The target was the resolvase from Amphritea balenae.

Target sequence: MRLGMTDIAYLRVPPVEQDVAPQLEVIGQQMKRTFIDKCRSGHTDRPALRKLRAYVRKGDVLHVSAIDRLARNLYDLRDLVREFNSKGVTVQFHNEGLTFNPADREGSGKMLKLVEALTGFEKALVKEKQSEGIEKAKERNAYKGRKPTHSVERIQAALDRNDGNKTAAARELGVSYRTILRTCQKAGID

Starting binder: PTLIEMLERRLEAVKHAKVIVFVMIWFDPDEENEELWSEFDDLEDEIEMLEERIEELKEEEAQ

Co-folded model of the target and the binder:
Amino acid sequence: MRLGMTDIAYLRVPPVEQDVAPQLEVIGQQMKRTFIDKCRSGHTDRPALRKLRAYVRKGDVLHVSAIDRLARNLYDLRDLVREFNSKGVTVQFHNEGLTFNPADREGSGKMLKLVEALTGFEKALVKEKQSEGIEKAKERNAYKGRKPTHSVERIQAALDRNDGNKTAAARELGVSYRTILRTCQKAGID
Amino acid sequence: PTLIEMLERRLEAVKHAKVIVFVMIWFDPDEENEELWSEFDDLEDEIEMLEERIEELKEEEAQ
């Protein structure tokens, strides 16, 4: 019986490109269900992704045409893959030829392929921002040159919410890990 | 090679090194490996510096 093994697709199309057919062609097989968000690569409000995260079950396979269709940045990618794998869901990125199986524990051969894929992923994010004109608009109105300054109280609260995990606190606050370390060092927090 | 071309080559190399360190973090059993995260942050800081410097030089040439 193949019950409980469901092929599910996630697609993201930027506002200037409405055609999902190229991503479906890359995936190249029938899907039980397809979730589609229409948004820019960096956009955080992804209702179809939120529904997908609630829909998946152990044994499902999530198909994505490319990493930059699913993840907004490196942190987001790692978190999403870990979340799906923790639910028993396999994640397959077709353009990159990468599969993240819940049971996969091998490191060395996958590490090289992952480096190549992530290098391409970051370049694809830049290209999408440039094609939409976002790069220039953001440089004029962005936080560029303004790094978030967080009070000791805000960083301590994030550490408390994350059980002392500095990496998780950094992700929650949207700051670098070094910012957490510097603030802890200055405040005498171990 | 021009100064801009030299800086662009350095930027590409640092971006690649950042990805390598991130993959090392991904497979490291210690999610709070301070040495790896510090290296990652140093590489991100260098990327920002290089991008700003390249942008400045390109704007100067355009004037």
């Amino acid at each position: 019986m193949r019950l409980g093994m469901t092929d599910i697709a996630y697609l993201r199309v930027p506002p200037v490109e409405q055609d999902v057919a190229p991503q479906l062609e890359v995936i190249g097989q029938q899907m039980k269900r397809t979730f589609i968000d229409k948004c820019r690569s960096g956009h955080t409000d992804r209702p179809a992704l939120r529904k997908l995260r609630a829909y998946v079950r152990k044994g499902d396979v999530l198909h994505v045409s490319a990493i930059d269709r699913l993840a907004r940045n490196l942190y987001d990618l790692r978190d999403l893959v870990r979340e799906f794998n923790s639910k028993g869901v396999t994640v397959q990125f077709h353009n990159e030829g990468l599969t993240f199986n819940p049971a996969d524990r091998e490191g060395s051969g996958k590490m090289l392929k992952l480096v190549e894929a992530l290098t391409g992923f970051e370049k694809a994010l830049v290209k999408e921002k440039q094609s939409e004109g976002i790069e220039k608009a953001k440089e004029r109105n962005a936080y560029k040159g303004r790094k978030p300054t967080h009070s000791v109280e805000r960083i301590q609260a994030a550490l408390d919410r994350n059980d002392g995990n500095k990496t998780a606190a950094a992700r929650e606050l949207g700051v670098s890990y070094r910012t957490i370390l510097r603030t802890c060092q200055k405040a005498g927090i171990d | 090679p021009t100064l801009i071309e030299m800086l662009e080559r350095r930027l590409e190399a640092v971006k690649h090194a950042k990805v390598i360190v991130f993959v090392m973090i991904w497979f490291d059993p210690d999610e709070e490996n301070e040495e790896l995260w510090s290296e990652f942050d140093d590489l991100e800081d260098e990327i920002e510096m290089l991008e700003e410097r390249i942008e400045e030089l390109k704007e100067e040439e355009a004037q």

All structures and binding effects described here were computed, and none was measured.

## Position 55

The first mutant, with lysine in place of Glu55, registered as probably neutral for predicted affinity. Neither side chain, on the binder's second helix, made lasting contact with the target, which presumably explained why reversing the charge mattered so little. The starting design remained the incumbent.

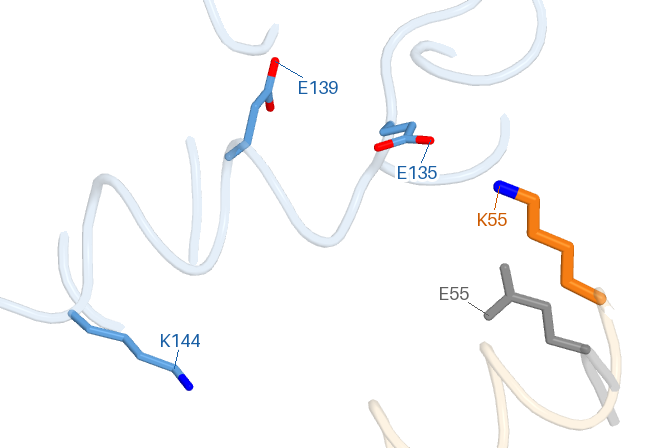
Lysine (orange) in place of Glu55 (gray), with the target's Glu135, Glu139 and Lys144 in blue. These views use one predicted model apiece and draw its polar contacts as dashes; some don't hold up in repeat predictions, and the text doesn't count them.

## Position 34

With proline in place of Glu34, the predicted association improved, and this mutant became the incumbent. The glutamate had only brushed the target's Tyr177, and the proline merely grazed Arg154, Leu173 and Val175. The binder shifted, however, bringing its Ser38 against the target's Thr179. Proline often suits the beginning of a helix, as here in the second, so the benefit may have come from backbone shape.

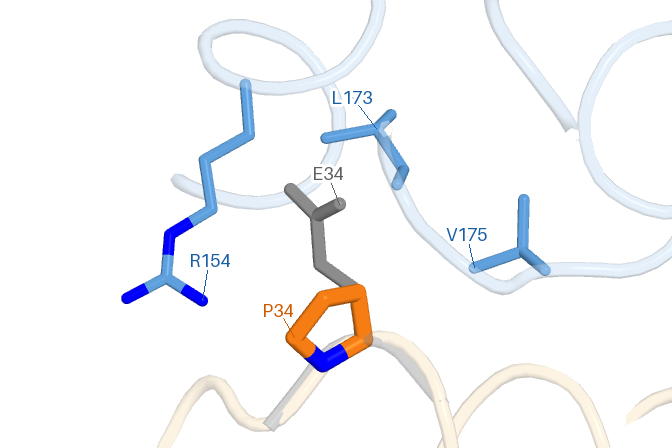
Proline in place of Glu34, with the old binder overlaid on the new pose beside target Arg154, Leu173 and Val175.

## Positions 25, 40 and 44

With glutamate in place of Ile25, tyrosine in place of Phe40 and methionine in place of Glu44, the modelled complex was more tightly bound, and all three were carried forward. On the first helix, Ile25 had scarcely reached the target's Arg78, whereas Glu25 formed a salt bridge with Arg171 and both packed against and hydrogen-bonded to Tyr75. On the second, Tyr40 kept the ring contact with Tyr75, while Met44 traded the glutamate's hydrogen bond to that residue for packing against the target's Val175 and Ser176.

The pose shifted too. The binder's Trp37 left Pro148 for Thr167 and Arg171, and its Asp41 bonded to the backbone of Tyr177, while its Glu31 and Ser38 lost their bonds to Arg82 and Thr179. No single mutation could yet take the credit.

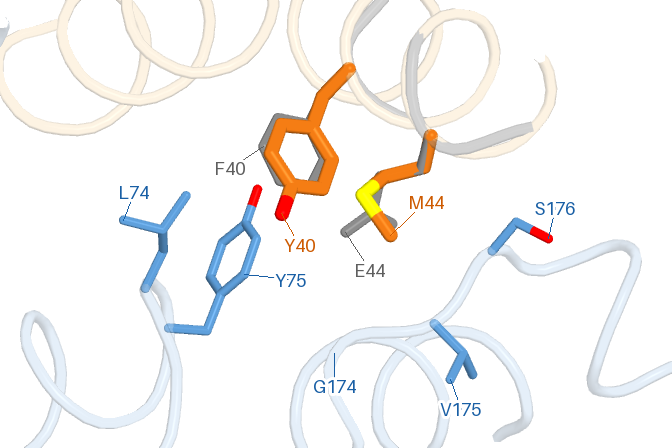
Methionine in place of Glu44 and tyrosine in place of Phe40, with the old binder overlaid on the new pose near target Tyr75, Val175 and Ser176.

## Position 41

With asparagine in place of Asp41, the binder was predicted to grip about as well as the incumbent, which stayed. Both side chains lay against the target's Tyr177 and hydrogen-bonded to its backbone, so the negative charge seemed dispensable.

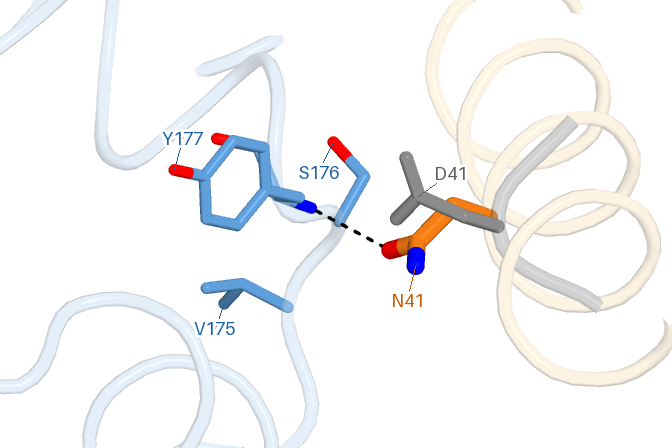
Asparagine in place of Asp41, beside target Val175, Ser176 and Tyr177.

## Positions 18, 55 and 59

Valine in place of Lys18, tyrosine in place of Glu55 and valine in place of Glu59 lowered predicted affinity sharply, and were discarded. Lys18, on the first helix, had paired with the target's Glu122, while Glu55 now rested on Arg146 and Glu59 skimmed Tyr143 and Arg146. The mutant docked differently, with Val18 on the target's Ile67, Tyr55 on Val16 and Glu17, and Val59 free. The lost salt bridge was a plausible cause, though it was not tested alone.

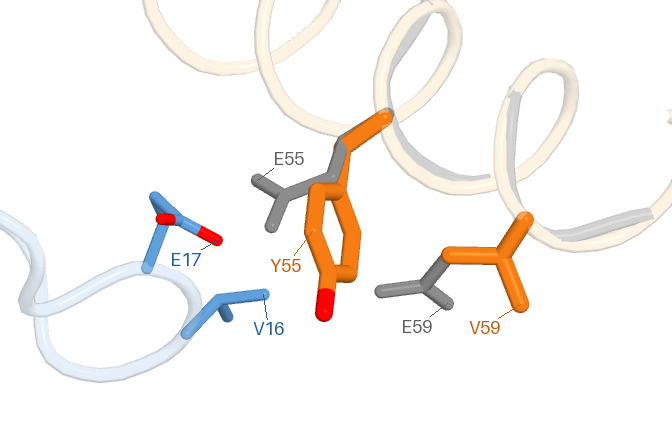
Tyrosine in place of Glu55 and valine in place of Glu59, with the old binder overlaid on the new pose near target Val16 and Glu17.

## Positions 37, 40 and 41

Valine in place of Trp37, phenylalanine in place of Tyr40 and asparagine in place of Asp41 signalled a large loss of predicted affinity, and the incumbent stood. The mutant could not be placed reliably on the target. Asn41 had been harmless alone, and earlier designs had docked with Phe40, so suspicion fell on losing Trp37. Its broad ring had spanned the target's Tyr75, Thr167 and Arg171, a reach valine was unlikely to match.

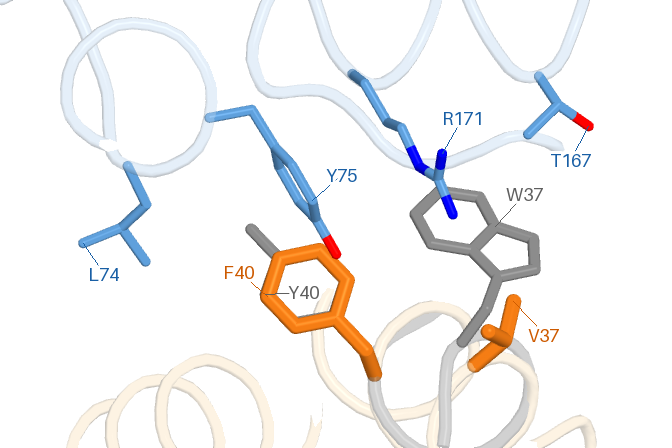
Valine in place of Trp37 and phenylalanine in place of Tyr40, overlaid on the earlier pose with target Tyr75, Thr167 and Arg171.

## Positions 22, 31 and 41

With leucine in place of Phe22, glutamine in place of Glu31 and asparagine in place of Asp41, the predicted association deteriorated severely, and the mutant was dropped. No dependable pose emerged. Phe22, on the first helix, had nestled among the target's Leu74, Tyr75, Arg78 and Leu118, whereas Glu31, in the binder's loop, only grazed Arg78 and Arg82. The likeliest reading was that leucine, although hydrophobic, could not fill the ring's space.

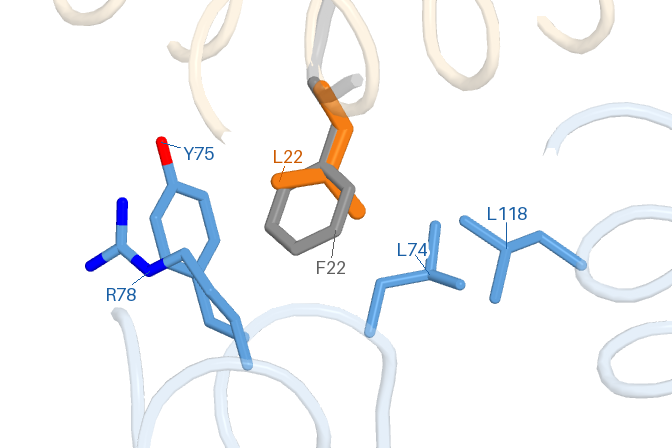
Leucine in place of Phe22, among target Leu74, Tyr75, Arg78 and Leu118.

## Positions 40, 44 and 45

With phenylalanine in place of Tyr40, glutamate in place of Met44 and glutamate in place of Asp45, the modelled complex was looser, so the incumbent was kept. Phe40 touched the target's Leu74 as well as Tyr75, but Glu44 lost methionine's hold on Val175 and Ser176, and Glu45 lost aspartate's contact with Arg178. As the binder shifted, its Glu25 parted from Arg171 and its Trp37 from Tyr75 and Thr167, suggesting that these contacts depended on how the second helix sat.

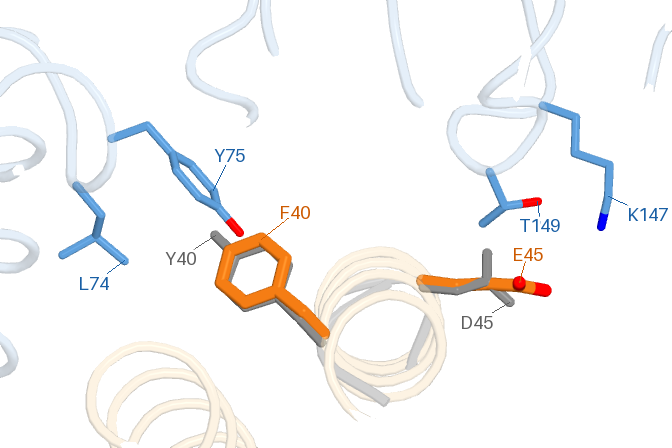
Glutamate in place of Asp45 and phenylalanine in place of Tyr40, with the old binder overlaid on the new pose near target Leu74, Tyr75, Lys147 and Thr149.

## Positions 19, 31 and 44

With histidine in place of Val19, aspartate in place of Glu31 and lysine in place of Met44, the predicted grip weakened, and none was adopted. On the first helix, Val19 had packed against the target's Val115 and Leu118. His19 gave up Val115 but hydrogen-bonded to Thr119 and Glu122. Lys44 kept methionine's partners and bonded to the backbone of the target's Gly174, while Asp31 made no lasting contact. Meanwhile the binder's Trp37 lost Tyr75 and Arg171, and its Glu48 lost Ser176. The new hydrogen bonds apparently did not repay the lost packing.

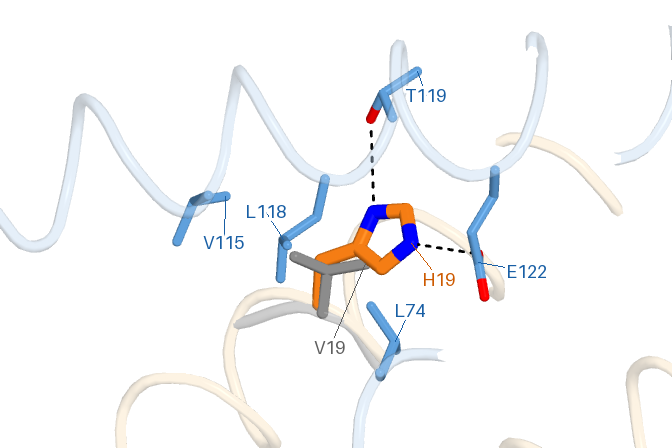
Histidine in place of Val19, near target Val115, Leu118, Thr119 and Glu122.

## Positions 23, 41 and 52

Glutamate in place of Val23, glycine in place of Asp41 and asparagine in place of Glu52 cut predicted affinity drastically, leaving the incumbent unchanged. No convincing docking was found. Val23, on the first helix, had sat against the target's Met111, Leu114 and Val115, a greasy patch where burying a charge would be costly. Gly41 may also have contributed, by removing the side chain that held the target's Tyr177 and weakening the helix. Glu52 had rested on Arg146, and its share was unknown.

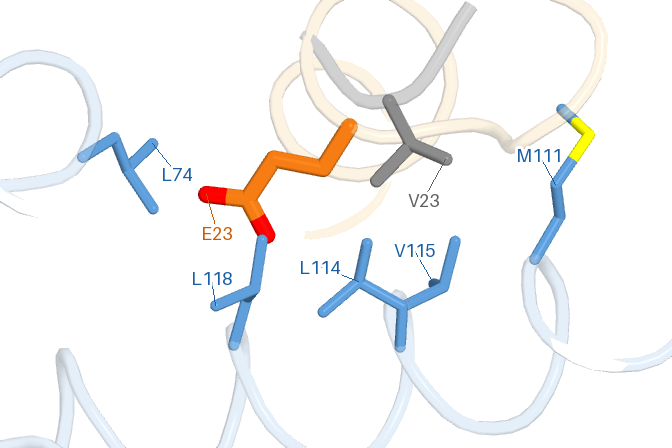
Glutamate in place of Val23, overlaid on the earlier pose with target Met111, Leu114 and Val115.

## Position 25

Valine in place of Glu25 pointed to a loss of predicted affinity and was not kept. Val25 only brushed the target's Arg78, forfeiting the contacts with Tyr75 and the salt bridge to Arg171. New contacts from the binder's Glu31 to Arg82 and Tyr40 to Leu74 did not compensate. This lone mutation showed that the glutamate mattered, probably because a long acidic side chain could reach both tyrosine and arginine.

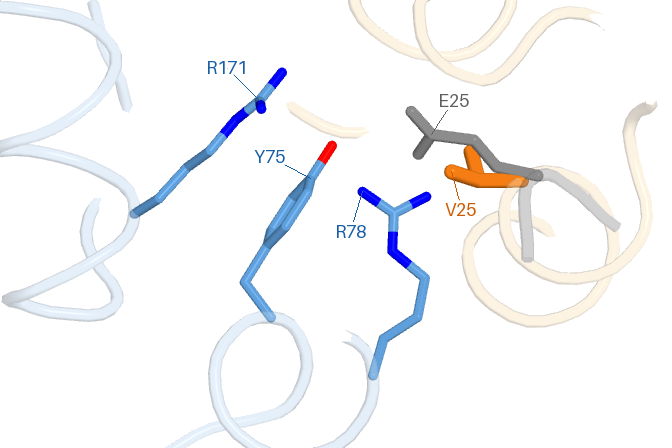
Valine in place of Glu25, near target Tyr75, Arg78 and Arg171.

## Position 52

With aspartate in place of Glu52, the predicted association held steady, and the incumbent stayed. The shorter side chain let go of the target's Arg146 and just reached Lys147, suggesting that this contact, far along the second helix, contributed little.

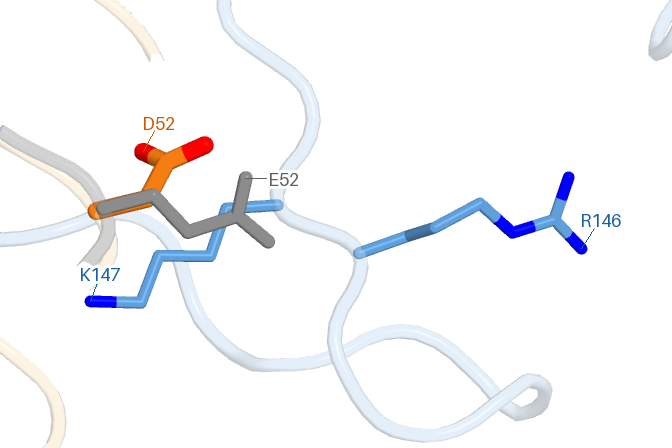
Aspartate in place of Glu52, beside target Arg146 and Lys147.

## Positions 19, 40 and 44

With isoleucine in place of Val19, phenylalanine in place of Tyr40 and glutamate in place of Met44, the modelled complex was less tightly bound, and the mutant was set aside. Ile19 added the target's Thr119 to valine's partners, and Phe40 added Leu74, but Glu44 again lost hold of the target. In the shifted pose, the binder's Glu25 swapped Tyr75 and Arg171 for Arg78, and its Trp37 left Tyr75. The Phe40 and Glu44 pair had now accompanied similar losses twice, though their effects could not be separated.

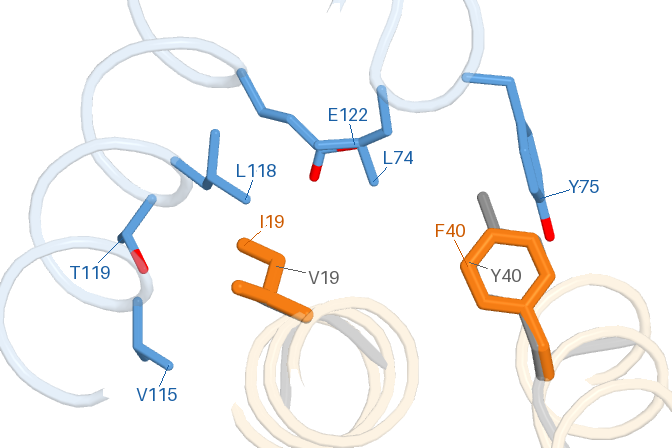
Isoleucine in place of Val19 and phenylalanine in place of Tyr40, with the old binder overlaid on the new pose near target Leu74, Tyr75, Val115 and Thr119.

## Positions 27, 52 and 55

With tyrosine in place of Phe27, phenylalanine in place of Glu52 and asparagine in place of Glu55, the predicted grip was essentially unchanged, and the incumbent remained. Tyr27, on the first helix, preserved the ring's packing against the target's Met111 and Leu114. Phe52 still rested on the target's Arg146, while Asn55 drew back to a glancing contact, so neither acid appeared necessary.

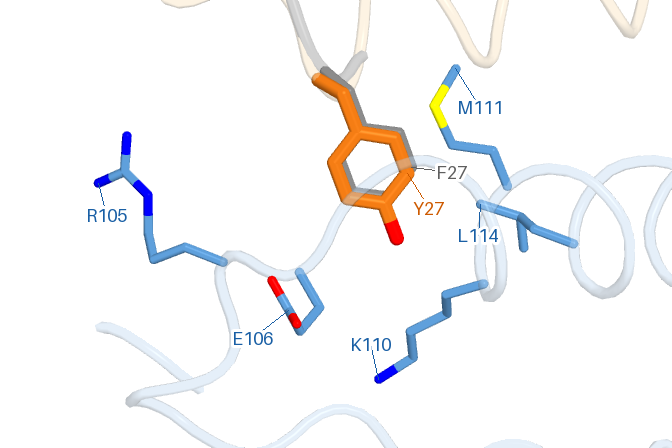
Tyrosine in place of Phe27, near target Met111 and Leu114.

## Positions 19, 45 and 59

Isoleucine in place of Val19, serine in place of Asp45 and phenylalanine in place of Glu59 raised predicted affinity, making this mutant the incumbent. Ile19 again extended the packing from the target's Val115 and Leu118 to Thr119, and the binder's Glu25 gained a salt bridge to Arg78. Ser45 only skimmed the target's Ser176 and Arg178, where aspartate had leaned on the arginine, and Phe59 lost glutamate's faint contacts. Isoleucine's extra bulk was an attractive explanation, but it was never isolated and had also appeared alongside Phe40 and Glu44 in a weaker design.

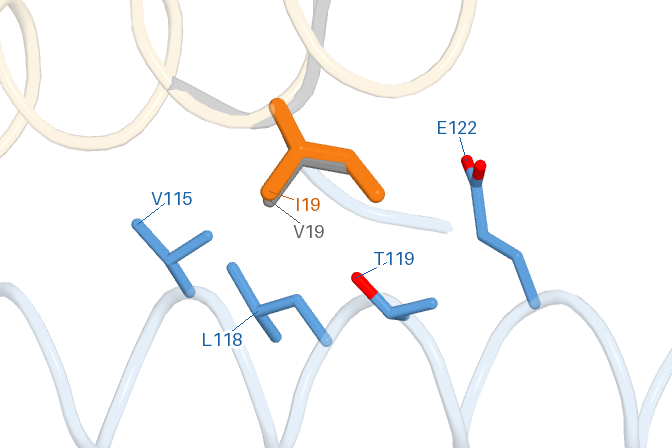
Isoleucine in place of Val19, with target Val115, Leu118, Thr119 and Glu122.

## Positions 22, 41 and 44

Asparagine in place of Phe22, glutamine in place of Asp41 and serine in place of Met44 brought a steep fall in predicted affinity and were rejected. The mutant had no trustworthy pose. It replaced the ring between the target's Leu74 and Leu118 with a small polar group, lengthened the side chain that had bonded to Tyr177, and shortened the one covering Val175 and Ser176. Any could have contributed, but both mutants lacking Phe22 had now failed to dock convincingly.

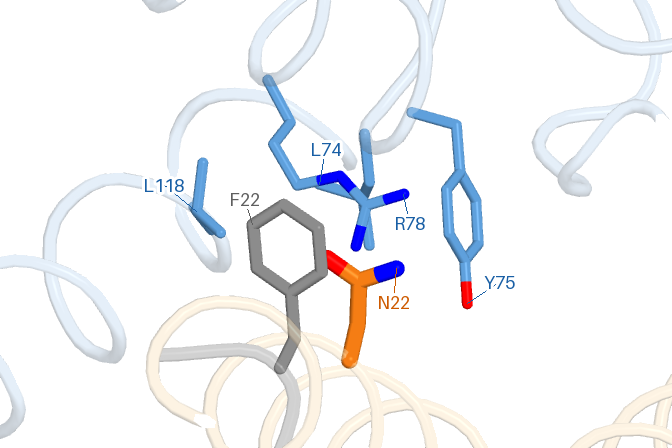
Asparagine in place of Phe22, among target Leu74, Tyr75, Arg78 and Leu118.

## What the predictions favored

The best design carried Ile19, Glu25, Pro34, Tyr40, Met44, Ser45 and Phe59. Its interface was modelled with confidence, and its predicted binding was far better than that of the starting design.

Final binder: PTLIEMLERRLEAVKHAKIIVFVMEWFDPDEENPELWSEYDDLMSEIEMLEERIEELKFEEAQ

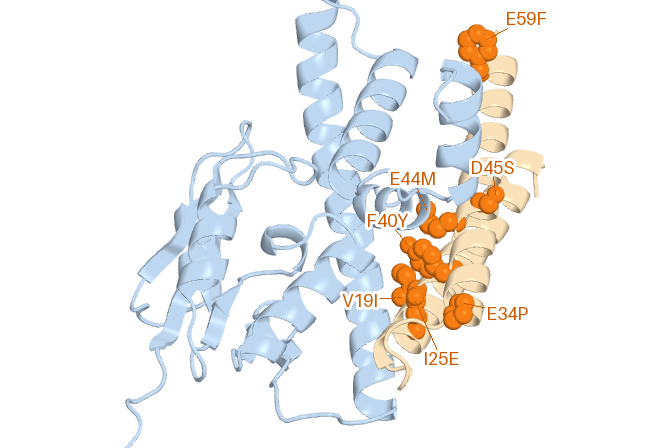
The final complex, with the target pale blue, the binder pale orange and the side chains changed from the start as orange spheres.

The predictions favored a hydrophobic face on the binder's first helix, laid against the target's Leu74, Met111, Leu114, Val115 and Leu118. That meant branched aliphatic residues at 19 and 23, phenylalanine at 22, and phenylalanine or tyrosine at 27. The binder's Ile20 and Trp26, never varied, completed this face, with the tryptophan reaching the target's Leu77, Val81 and Phe100. At the rim, the binder's Lys18 paired with Glu122, and its Glu25, the contact best supported by a single mutation, engaged Tyr75, Arg78 and Arg171.

On the second helix, the predictions favored proline at 34, tryptophan at 37 and tyrosine at 40 around the target's Tyr75, aspartate or asparagine at 41 for the backbone of Tyr177, and methionine at 44 against Val175 and Ser176. Binder positions 52 and 55 tolerated several substitutions. The changes to avoid, mostly inferred from combined mutations, were shrinking Phe22 or Trp37, putting a charge at 23, removing the charge at 18 or 25, and replacing Met44 with a charged or small polar residue.